Engineer: The target is an EexN family lipoprotein from Enterobacterales: MKKSIYLISAVVLAISITACKEQKSEAWYKDHPTETYNTYSDCLKSGESSDNCEFSYRAAKMFARSDNPEISNKFTELFNKKDEIRKQLTN

The starting binder is a nanobody of 120 residues: QVQLQESGGGSVQAGGSLRLSCVASGSISSFKLLDWYRQAPGKQRELVAGIDRGGDTVYGDFVKGRFTISRDNAKNTVYLQMDSLKPEDTAVYYCAALLDLRPGRYERYWGHGTQVTVSS

The predicted pose of the binder on its target:
């Protein structure tokens, strides 16, 4: 009985580990502009609502304010696309 | 050209509060971003808070809920409410605005800054 309970618990933990997607922190995204752009761009297209989407969104807001105009312009354009999608949904 | 004028700076004891104002010469409803930055002597300028055209906000990590950005389009003004001030908040605070002239072309305008000094 105790042995069976441990085996069931081990299987549940293993399934949970193998089913979990790798999650990045907001701090990680703030150091990785390319991955932030790709992640958040995919979130906008899919409509996904996940921690990676929220954290990449928060980092993207910081990158839109970057001193590097190549980065800041790229993210500003991404937010223009977000605004267009939102307008279409509210019409 | 856009002109930005900060006010509300001054000296305050640690734990105190200040409210900064930034008045724009044009309608602030046309700016894509309205931000507050700060720069202490010998340090790089850093983002304090930002607000976009739709009202979404961002804060620097050091803010930790102590500051609040807001805007009043009728008064053409953006505000920074600063509470629980610490000596490390001592800096010149700058208002900045981003105008999107056309896709791919953005201009950033800066105010002259207002000094905030927090005594221990």
């Amino acid at each position: 009985m105790k042995k069976s309970i441990y085996l069931i618990s081990a299987v549940v933990l293993a399934i949970s580990i193998t089913a979990c997607k790798e999650q990045k922190s907001e701090a990680w995204y703030k150091d990785h502009p390319t991955e932030t752009y790709n992640t958040y761009s995919d979130c906008l297209k899919s409509g996904e609502s996940s921690d990676n989407c929220e954290f990449s969104y928060r980092a993207a807001k910081m990158f839109a304010r970057s001193d590097n105009p190549e980065i800041s312009n790229k993210f500003t354009e991404l937010f223009n696309k977000k605004d267009e999608i939102r307008k279409q949904l509210t019409n | 050209q856009v002109q930005l004028q900060e006010s509300g700076g001054g000296s305050v004891q640690a734990g105190g509060s200040l409210r900064l104002s930034c008045v724009a010469s044009g309608s602030i409803s046309s700016f894509k971003l309205l931000d507050w930055y700060r720069q202490a002597p010998g340090k790089q300028r850093e983002l304090v808070a930002g607000i976009d055209r739709g009202g979404d906000t961002v804060y620097g990590d050091f803010v930790k809920g102590r500051f609040t950005i807001s805007r009043d389009n009728a008064k053409n003004t953006v505000y920074l409410q600063m509470d629980s001030l610490k000596p490390e908040d001592t800096a010149v605070y700058y208002c900045a605005a981003l105008l999107d002239l056309r896709p791919g072309r953005y201009e950033r305008y800066w105010g002259h800054g207002t000094q905030v000094t927090v005594s221990s």

Where do they meet?

Analyst: On a mostly helical surface. With each chain numbered sequentially, rather than by an antibody scheme, the binder's CDR1 faces target Arg65, Thr76, Asn80 and Asp83. CDR2 and the nearby framework cover target Lys61, Met62 and Arg65, while CDR3 lies along the helix bearing target Asn73 and Glu77. All structures and binding outcomes here are computed predictions, not measurements.

Engineer: Each round mutates the best design so far, the template. What does L99K in CDR3 do?

Analyst: It ranks about the same, so the template stays. Neither leucine nor lysine makes a lasting contact here, which may be why the added charge matters little.

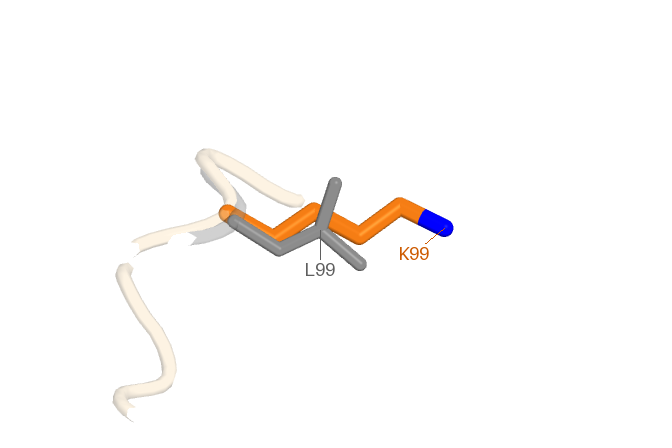
L99K, with the old side chain gray and the new one orange; target residues, blue in close-ups, are too distant to appear. Each close-up shows one of several predicted models, with close polar atoms joined by dashes; the text goes by what most predictions agree on, which may be fewer bonds.

Engineer: And G50L in CDR2?

Analyst: It ranks far worse and is dropped. Binder Gly50 just grazes target Arg65, and with leucine the model cannot place the nanobody reliably. A branched, oily side chain may crowd the space the arginine occupies.

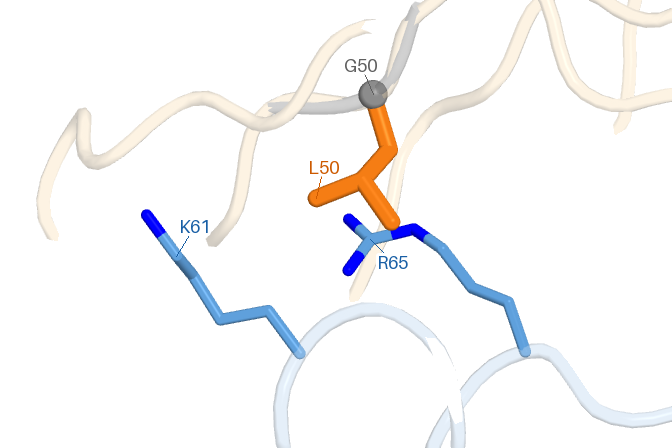
G50L laid onto the template's pose, with target Lys61 and Arg65.

Engineer: What about K32Y in CDR1?

Analyst: Predicted affinity falls, so binder Lys32 stays. It rests against target Thr76, hydrogen-bonds to Asn80 and forms a salt bridge with Asp83. The variant's pose is too uncertain to read, but tyrosine has no positive charge to pair with the aspartate, a plausible cause.

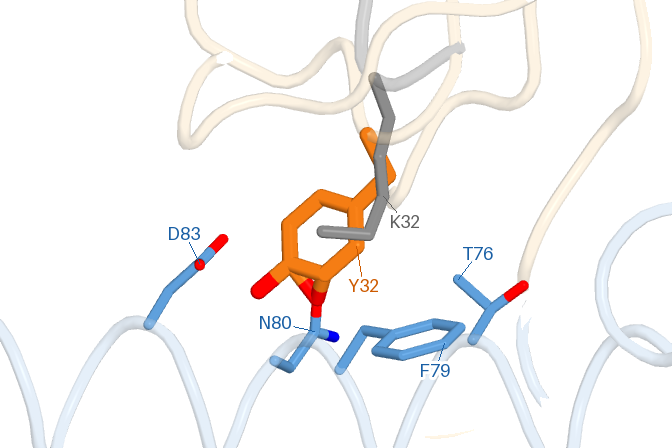
K32Y, with target Thr76, Phe79, Asn80 and Asp83.

Engineer: How does G104D in CDR3 fare?

Analyst: It is predicted to be harmful and is left out. The backbone of binder Gly104 hydrogen-bonds to target Glu77, whereas aspartate only brushes that residue. Binder Tyr106 also loses its packing against the glutamate. Repulsion between the acidic side chains may unsettle the loop.

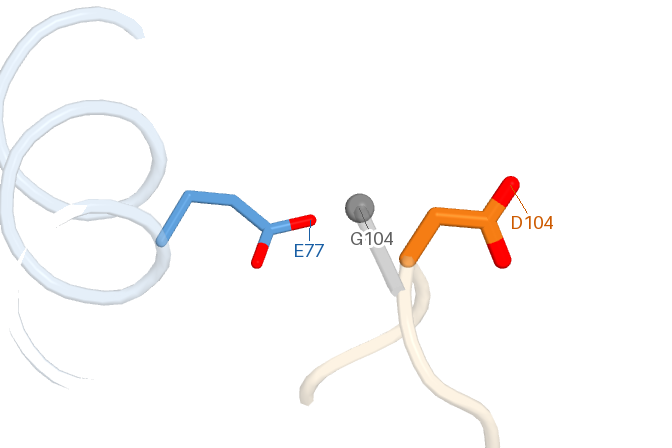
G104D, with target Glu77.

Engineer: Back in CDR1, what comes of L33Y?

Analyst: It ranks better and becomes the template. Binder Leu33 lies against target Arg65, while tyrosine spans target Ala64, Arg65 and Thr76 and hydrogen-bonds to the threonine. The broad ring appears to fill this space more completely. In CDR2, binder Ile51 gains a backbone hydrogen bond to target Arg65 as binder Thr57 loses its bond to target Lys61.

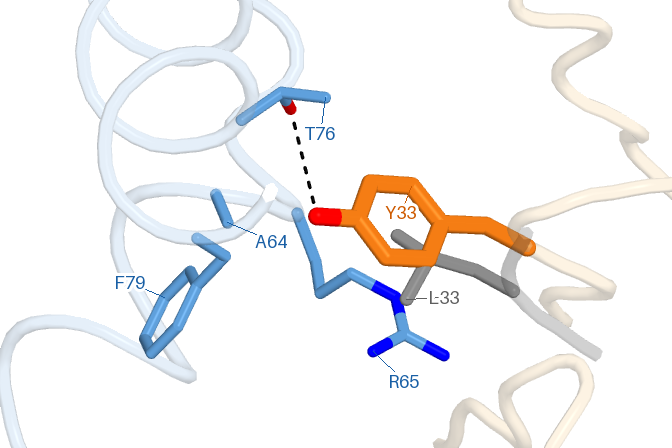
L33Y, with target Ala64, Arg65, Thr76 and Phe79.

Engineer: And Y33H at the same position?

Analyst: Predicted affinity is about level, and the template keeps tyrosine. Histidine retains only the packing with target Arg65. Elsewhere, the CDR2 backbone bonds switch back, and binder Asp100 gains a hydrogen bond to target Asn80. Those shifts may compensate, or a flat ring may itself suit the site; the contacts don't settle it.

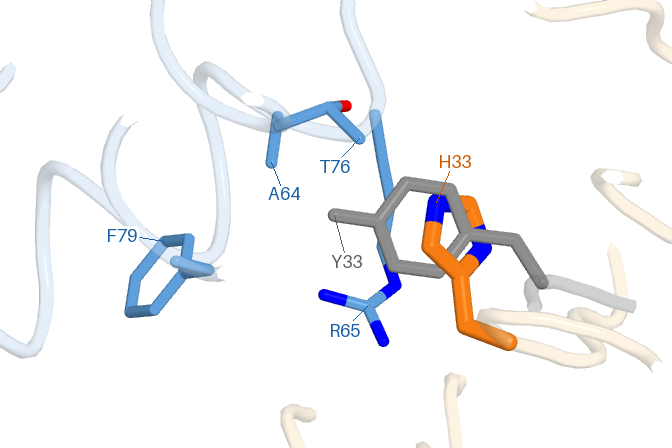
Y33H, with target Ala64, Arg65, Thr76 and Phe79.

Engineer: This round pairs D35W in CDR1 with G50D in CDR2. What happens?

Analyst: The pair is less likely to bind, by the model, and neither is kept. Binder Asp35 forms a salt bridge with target Arg65, and tryptophan preserves only the packing. The binder's new Asp50 and existing Asp52 pair with that arginine instead. Binder Arg108 also reaches target Pro69 and Ser72, but hydrogen bonds from binder Ile51 to target Arg65 and binder Tyr106 to target Asn80 disappear. Relocating the charge seems an imperfect substitute, though the mutations' effects cannot be separated.

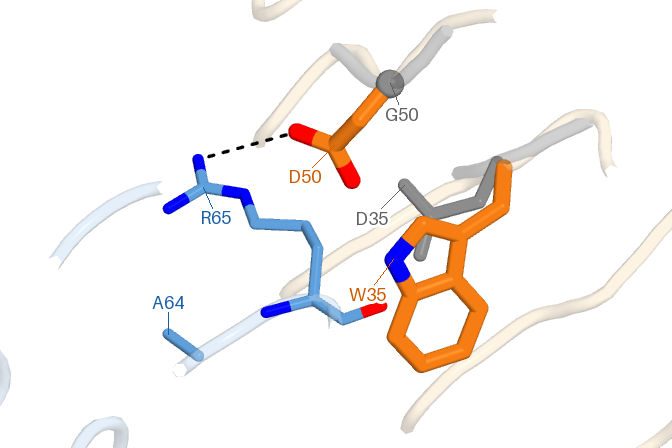
D35W and G50D, with target Ala64 and Arg65.

Engineer: What does Y106F do in CDR3?

Analyst: It is predicted to be harmless, with no clear gain, so the template is unchanged. Removing the hydroxyl costs the hydrogen bonds to target Glu77 and Asn80, but the ring still covers target Asn73 and Thr76 and now leans on Glu77. The ring probably supplies much of this position's value.

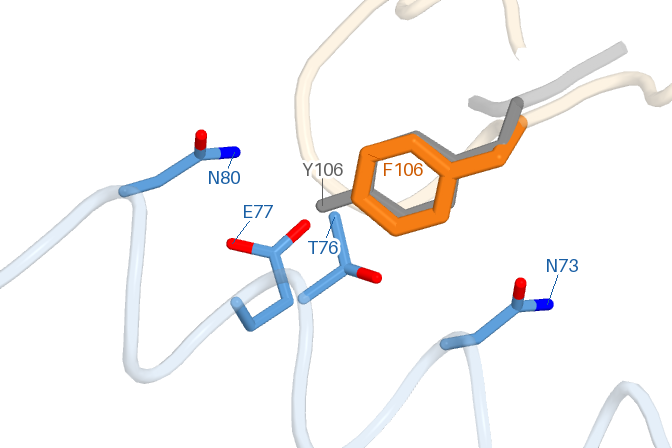
Y106F, with target Asn73, Thr76, Glu77 and Asn80.

Engineer: And D35Y alone, in CDR1?

Analyst: Predicted affinity falls sharply, so binder Asp35 stays. No dependable pose emerges, and tyrosine cannot reproduce the salt bridge to target Arg65. The larger tryptophan does yield a pose when accompanied by G50D, which suggests that the arginine needs an acidic partner nearby.

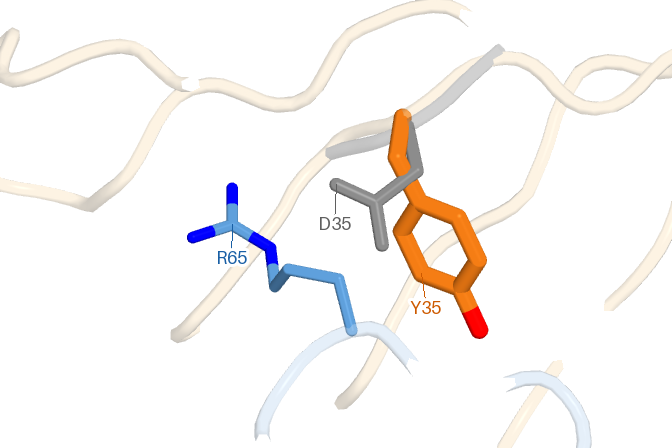
D35Y laid onto the template's pose, with target Arg65.

Engineer: How about G54Y in CDR2?

Analyst: It is predicted to be helpful and joins L33Y in the template. Binder Gly54 has no persistent contact, whereas tyrosine reaches target Asp83 and Arg86. An aromatic face can lie along charged side chains, so it likely extends the interface. The gain comes even though binder Asp61 now sits near the like-charged target Glu26.

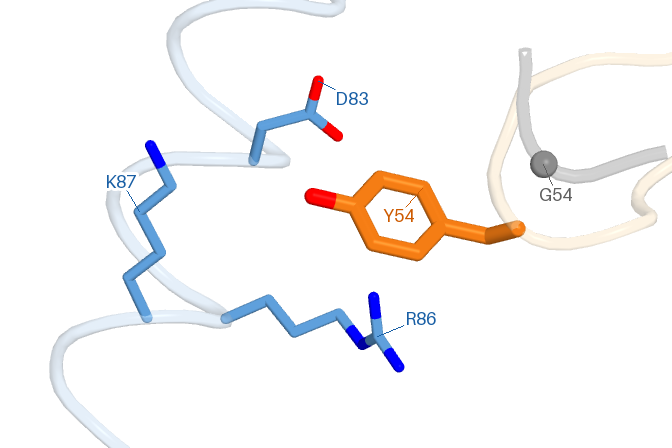
G54Y, with target Asp83, Arg86 and Lys87.

Engineer: What is the result of Y33V in CDR1?

Analyst: It ranks worse and is set aside. Valine still meets target Arg65 but gives up the tyrosine's contacts with Ala64 and Thr76, probably because it is too short. The arginine also loses packing from binder Val58, and its backbone loses a hydrogen bond from the binder's framework Tyr37.

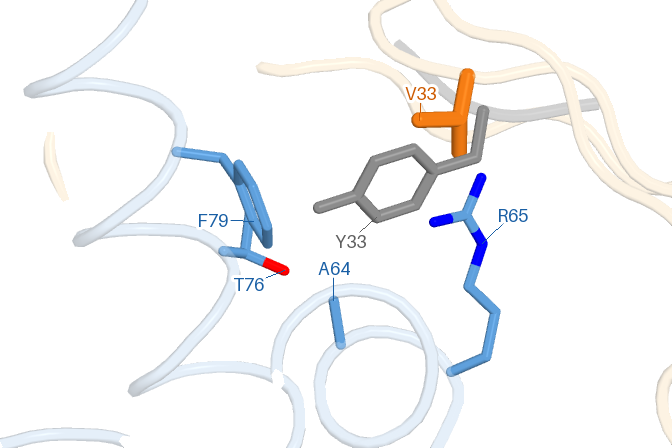
Y33V, with target Ala64, Arg65, Thr76 and Phe79.

Engineer: And Y33A?

Analyst: That variant is far less likely to bind, by the model, and tyrosine stays. Alanine loses target Ala64 and Thr76 and scarcely reaches Arg65. A lone methyl group presumably leaves most of the ring's space empty.

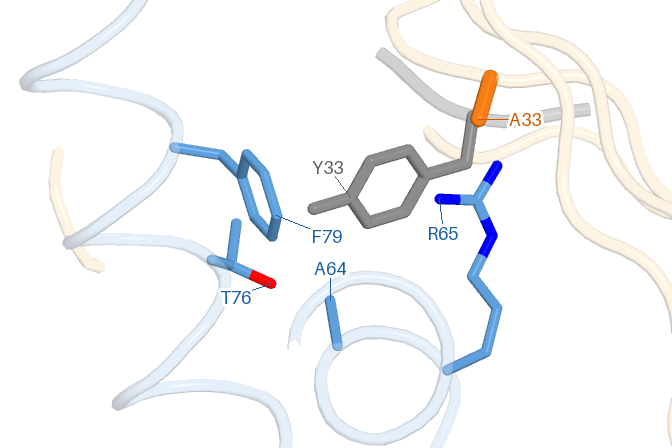
Y33A, with target Ala64, Arg65, Thr76 and Phe79.

Engineer: What about I51M in CDR2?

Analyst: The ranking hardly moves, so the template keeps Ile51. Isoleucine and methionine both merely skim target Arg65, and the more flexible chain finds nothing new to hold.

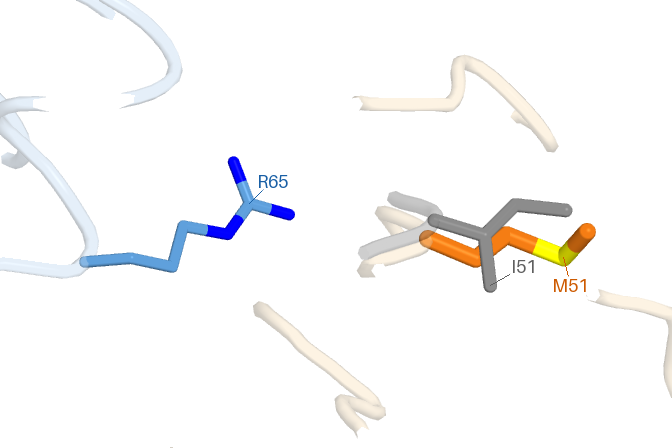
I51M, with target Arg65.

Engineer: How do Y33L in CDR1 and E107R in CDR3 do together?

Analyst: They rank worse, and neither is carried forward. Leucine contacts only target Arg65, losing Ala64 and Thr76, while binder position 107 makes no stable contact with either charge. Losing the ring is the likelier cause, given the earlier L33Y round, but the charge reversal may contribute.

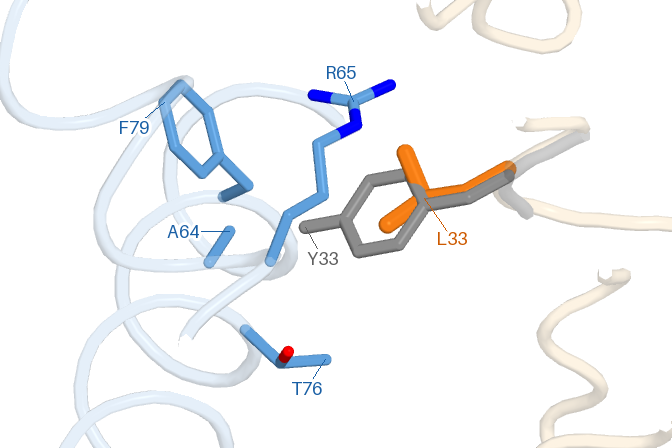
Y33L, with target Ala64, Arg65, Thr76 and Phe79.

Engineer: And D100E with Y106F, both in CDR3?

Analyst: Predicted affinity rises, and both enter the template. Binder Asp100 only grazes target Asn80, but glutamate, a methylene longer, hydrogen-bonds to it. Binder Phe106 keeps the ring against target Asn73, Thr76 and Glu77 while shedding the hydroxyl's bonds to Glu77 and Asn80. Y106F alone is neutral on an earlier template, which hints at a role for glutamate. Still, D100E is untested alone, and taking over the bond to the asparagine may need both mutations.

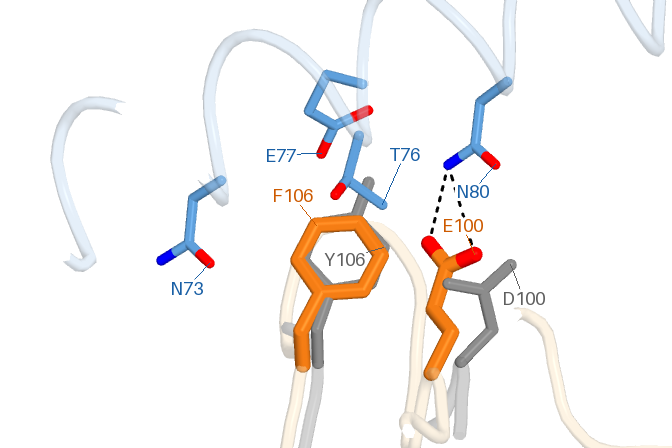
D100E and Y106F, with target Asn73, Thr76, Glu77 and Asn80.

Engineer: What does Y33F do in CDR1?

Analyst: It ranks about level, and the template retains Tyr33. Phenylalanine covers the same target Ala64, Arg65 and Thr76 without the hydrogen bond to the threonine. That suggests the ring matters more than its hydroxyl.

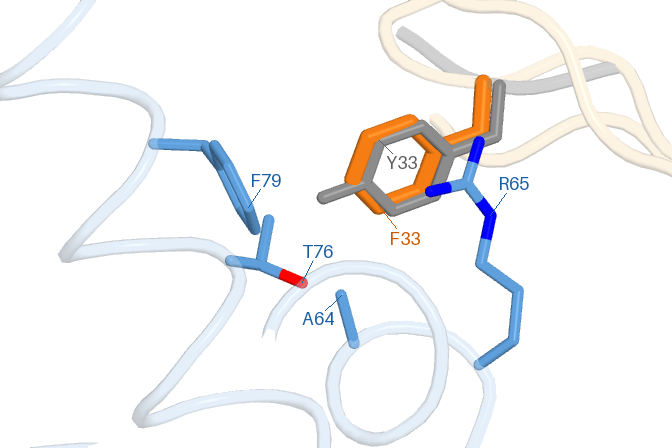
Y33F, with target Ala64, Arg65, Thr76 and Phe79.

Engineer: What about Y54H in CDR2 with R108F in CDR3?

Analyst: The pair is predicted to be very harmful and is dropped. Histidine hydrogen-bonds to target Asp83 and Arg86 in place of the tyrosine's packing. Binder Arg108 lightly touches target Ala64, Arg65, Ser66 and Ser72, whereas phenylalanine holds no regular contact. Binder Glu100 also loses its bond to target Asn80. Either mutation, or both, could be responsible.

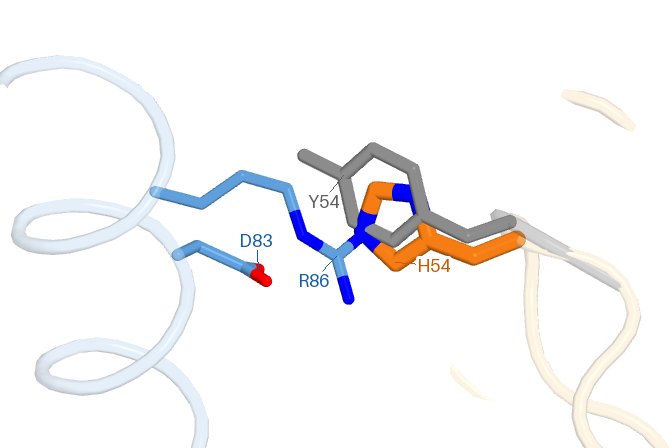
Y54H, with target Asp83 and Arg86.

Engineer: Which design is best overall?

Analyst: The one carrying L33Y, G54Y, D100E and Y106F. It ranks far better than the start, and its interface is predicted with confidence: QVQLQESGGGSVQAGGSLRLSCVASGSISSFKYLDWYRQAPGKQRELVAGIDRYGDTVYGDFVKGRFTISRDNAKNTVYLQMDSLKPEDTAVYYCAALLELRPGRFERYWGHGTQVTVSS

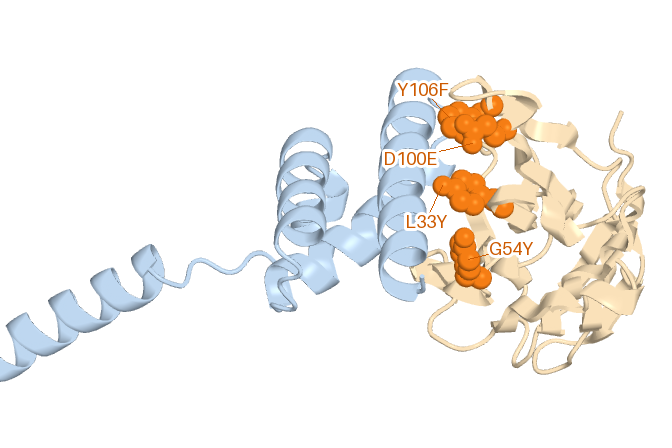
The final complex, with the target pale blue, the binder pale orange and side chains that differ from the start as orange spheres.

Engineer: So what does this target want from a binder?

Analyst: The predictions favor enclosing target Arg65, with an acid at binder position 35 for its charge and a flat ring at 33 beside it. Tyrosine, phenylalanine and histidine rank alike at 33, while leucine and valine fall short and alanine falls far short. Binder Tyr37, Leu47 and Val58 complete that enclosure, and binder Thr57 and Asp61 bond to target Lys61 and Lys30 respectively, though no round tests these positions.

Along the target helix from Asn73 to Arg86, the model favors a binder with Lys32 to pair with target Asp83, Tyr54 to lie against target Asp83 and Arg86, and Glu100 together with Phe106 to supply a hydrogen bond and an aromatic surface. It disfavors leucine in place of binder Gly50, aspartate in place of Gly104, aromatics in place of the charged Lys32 or Asp35, and Y54H combined with R108F.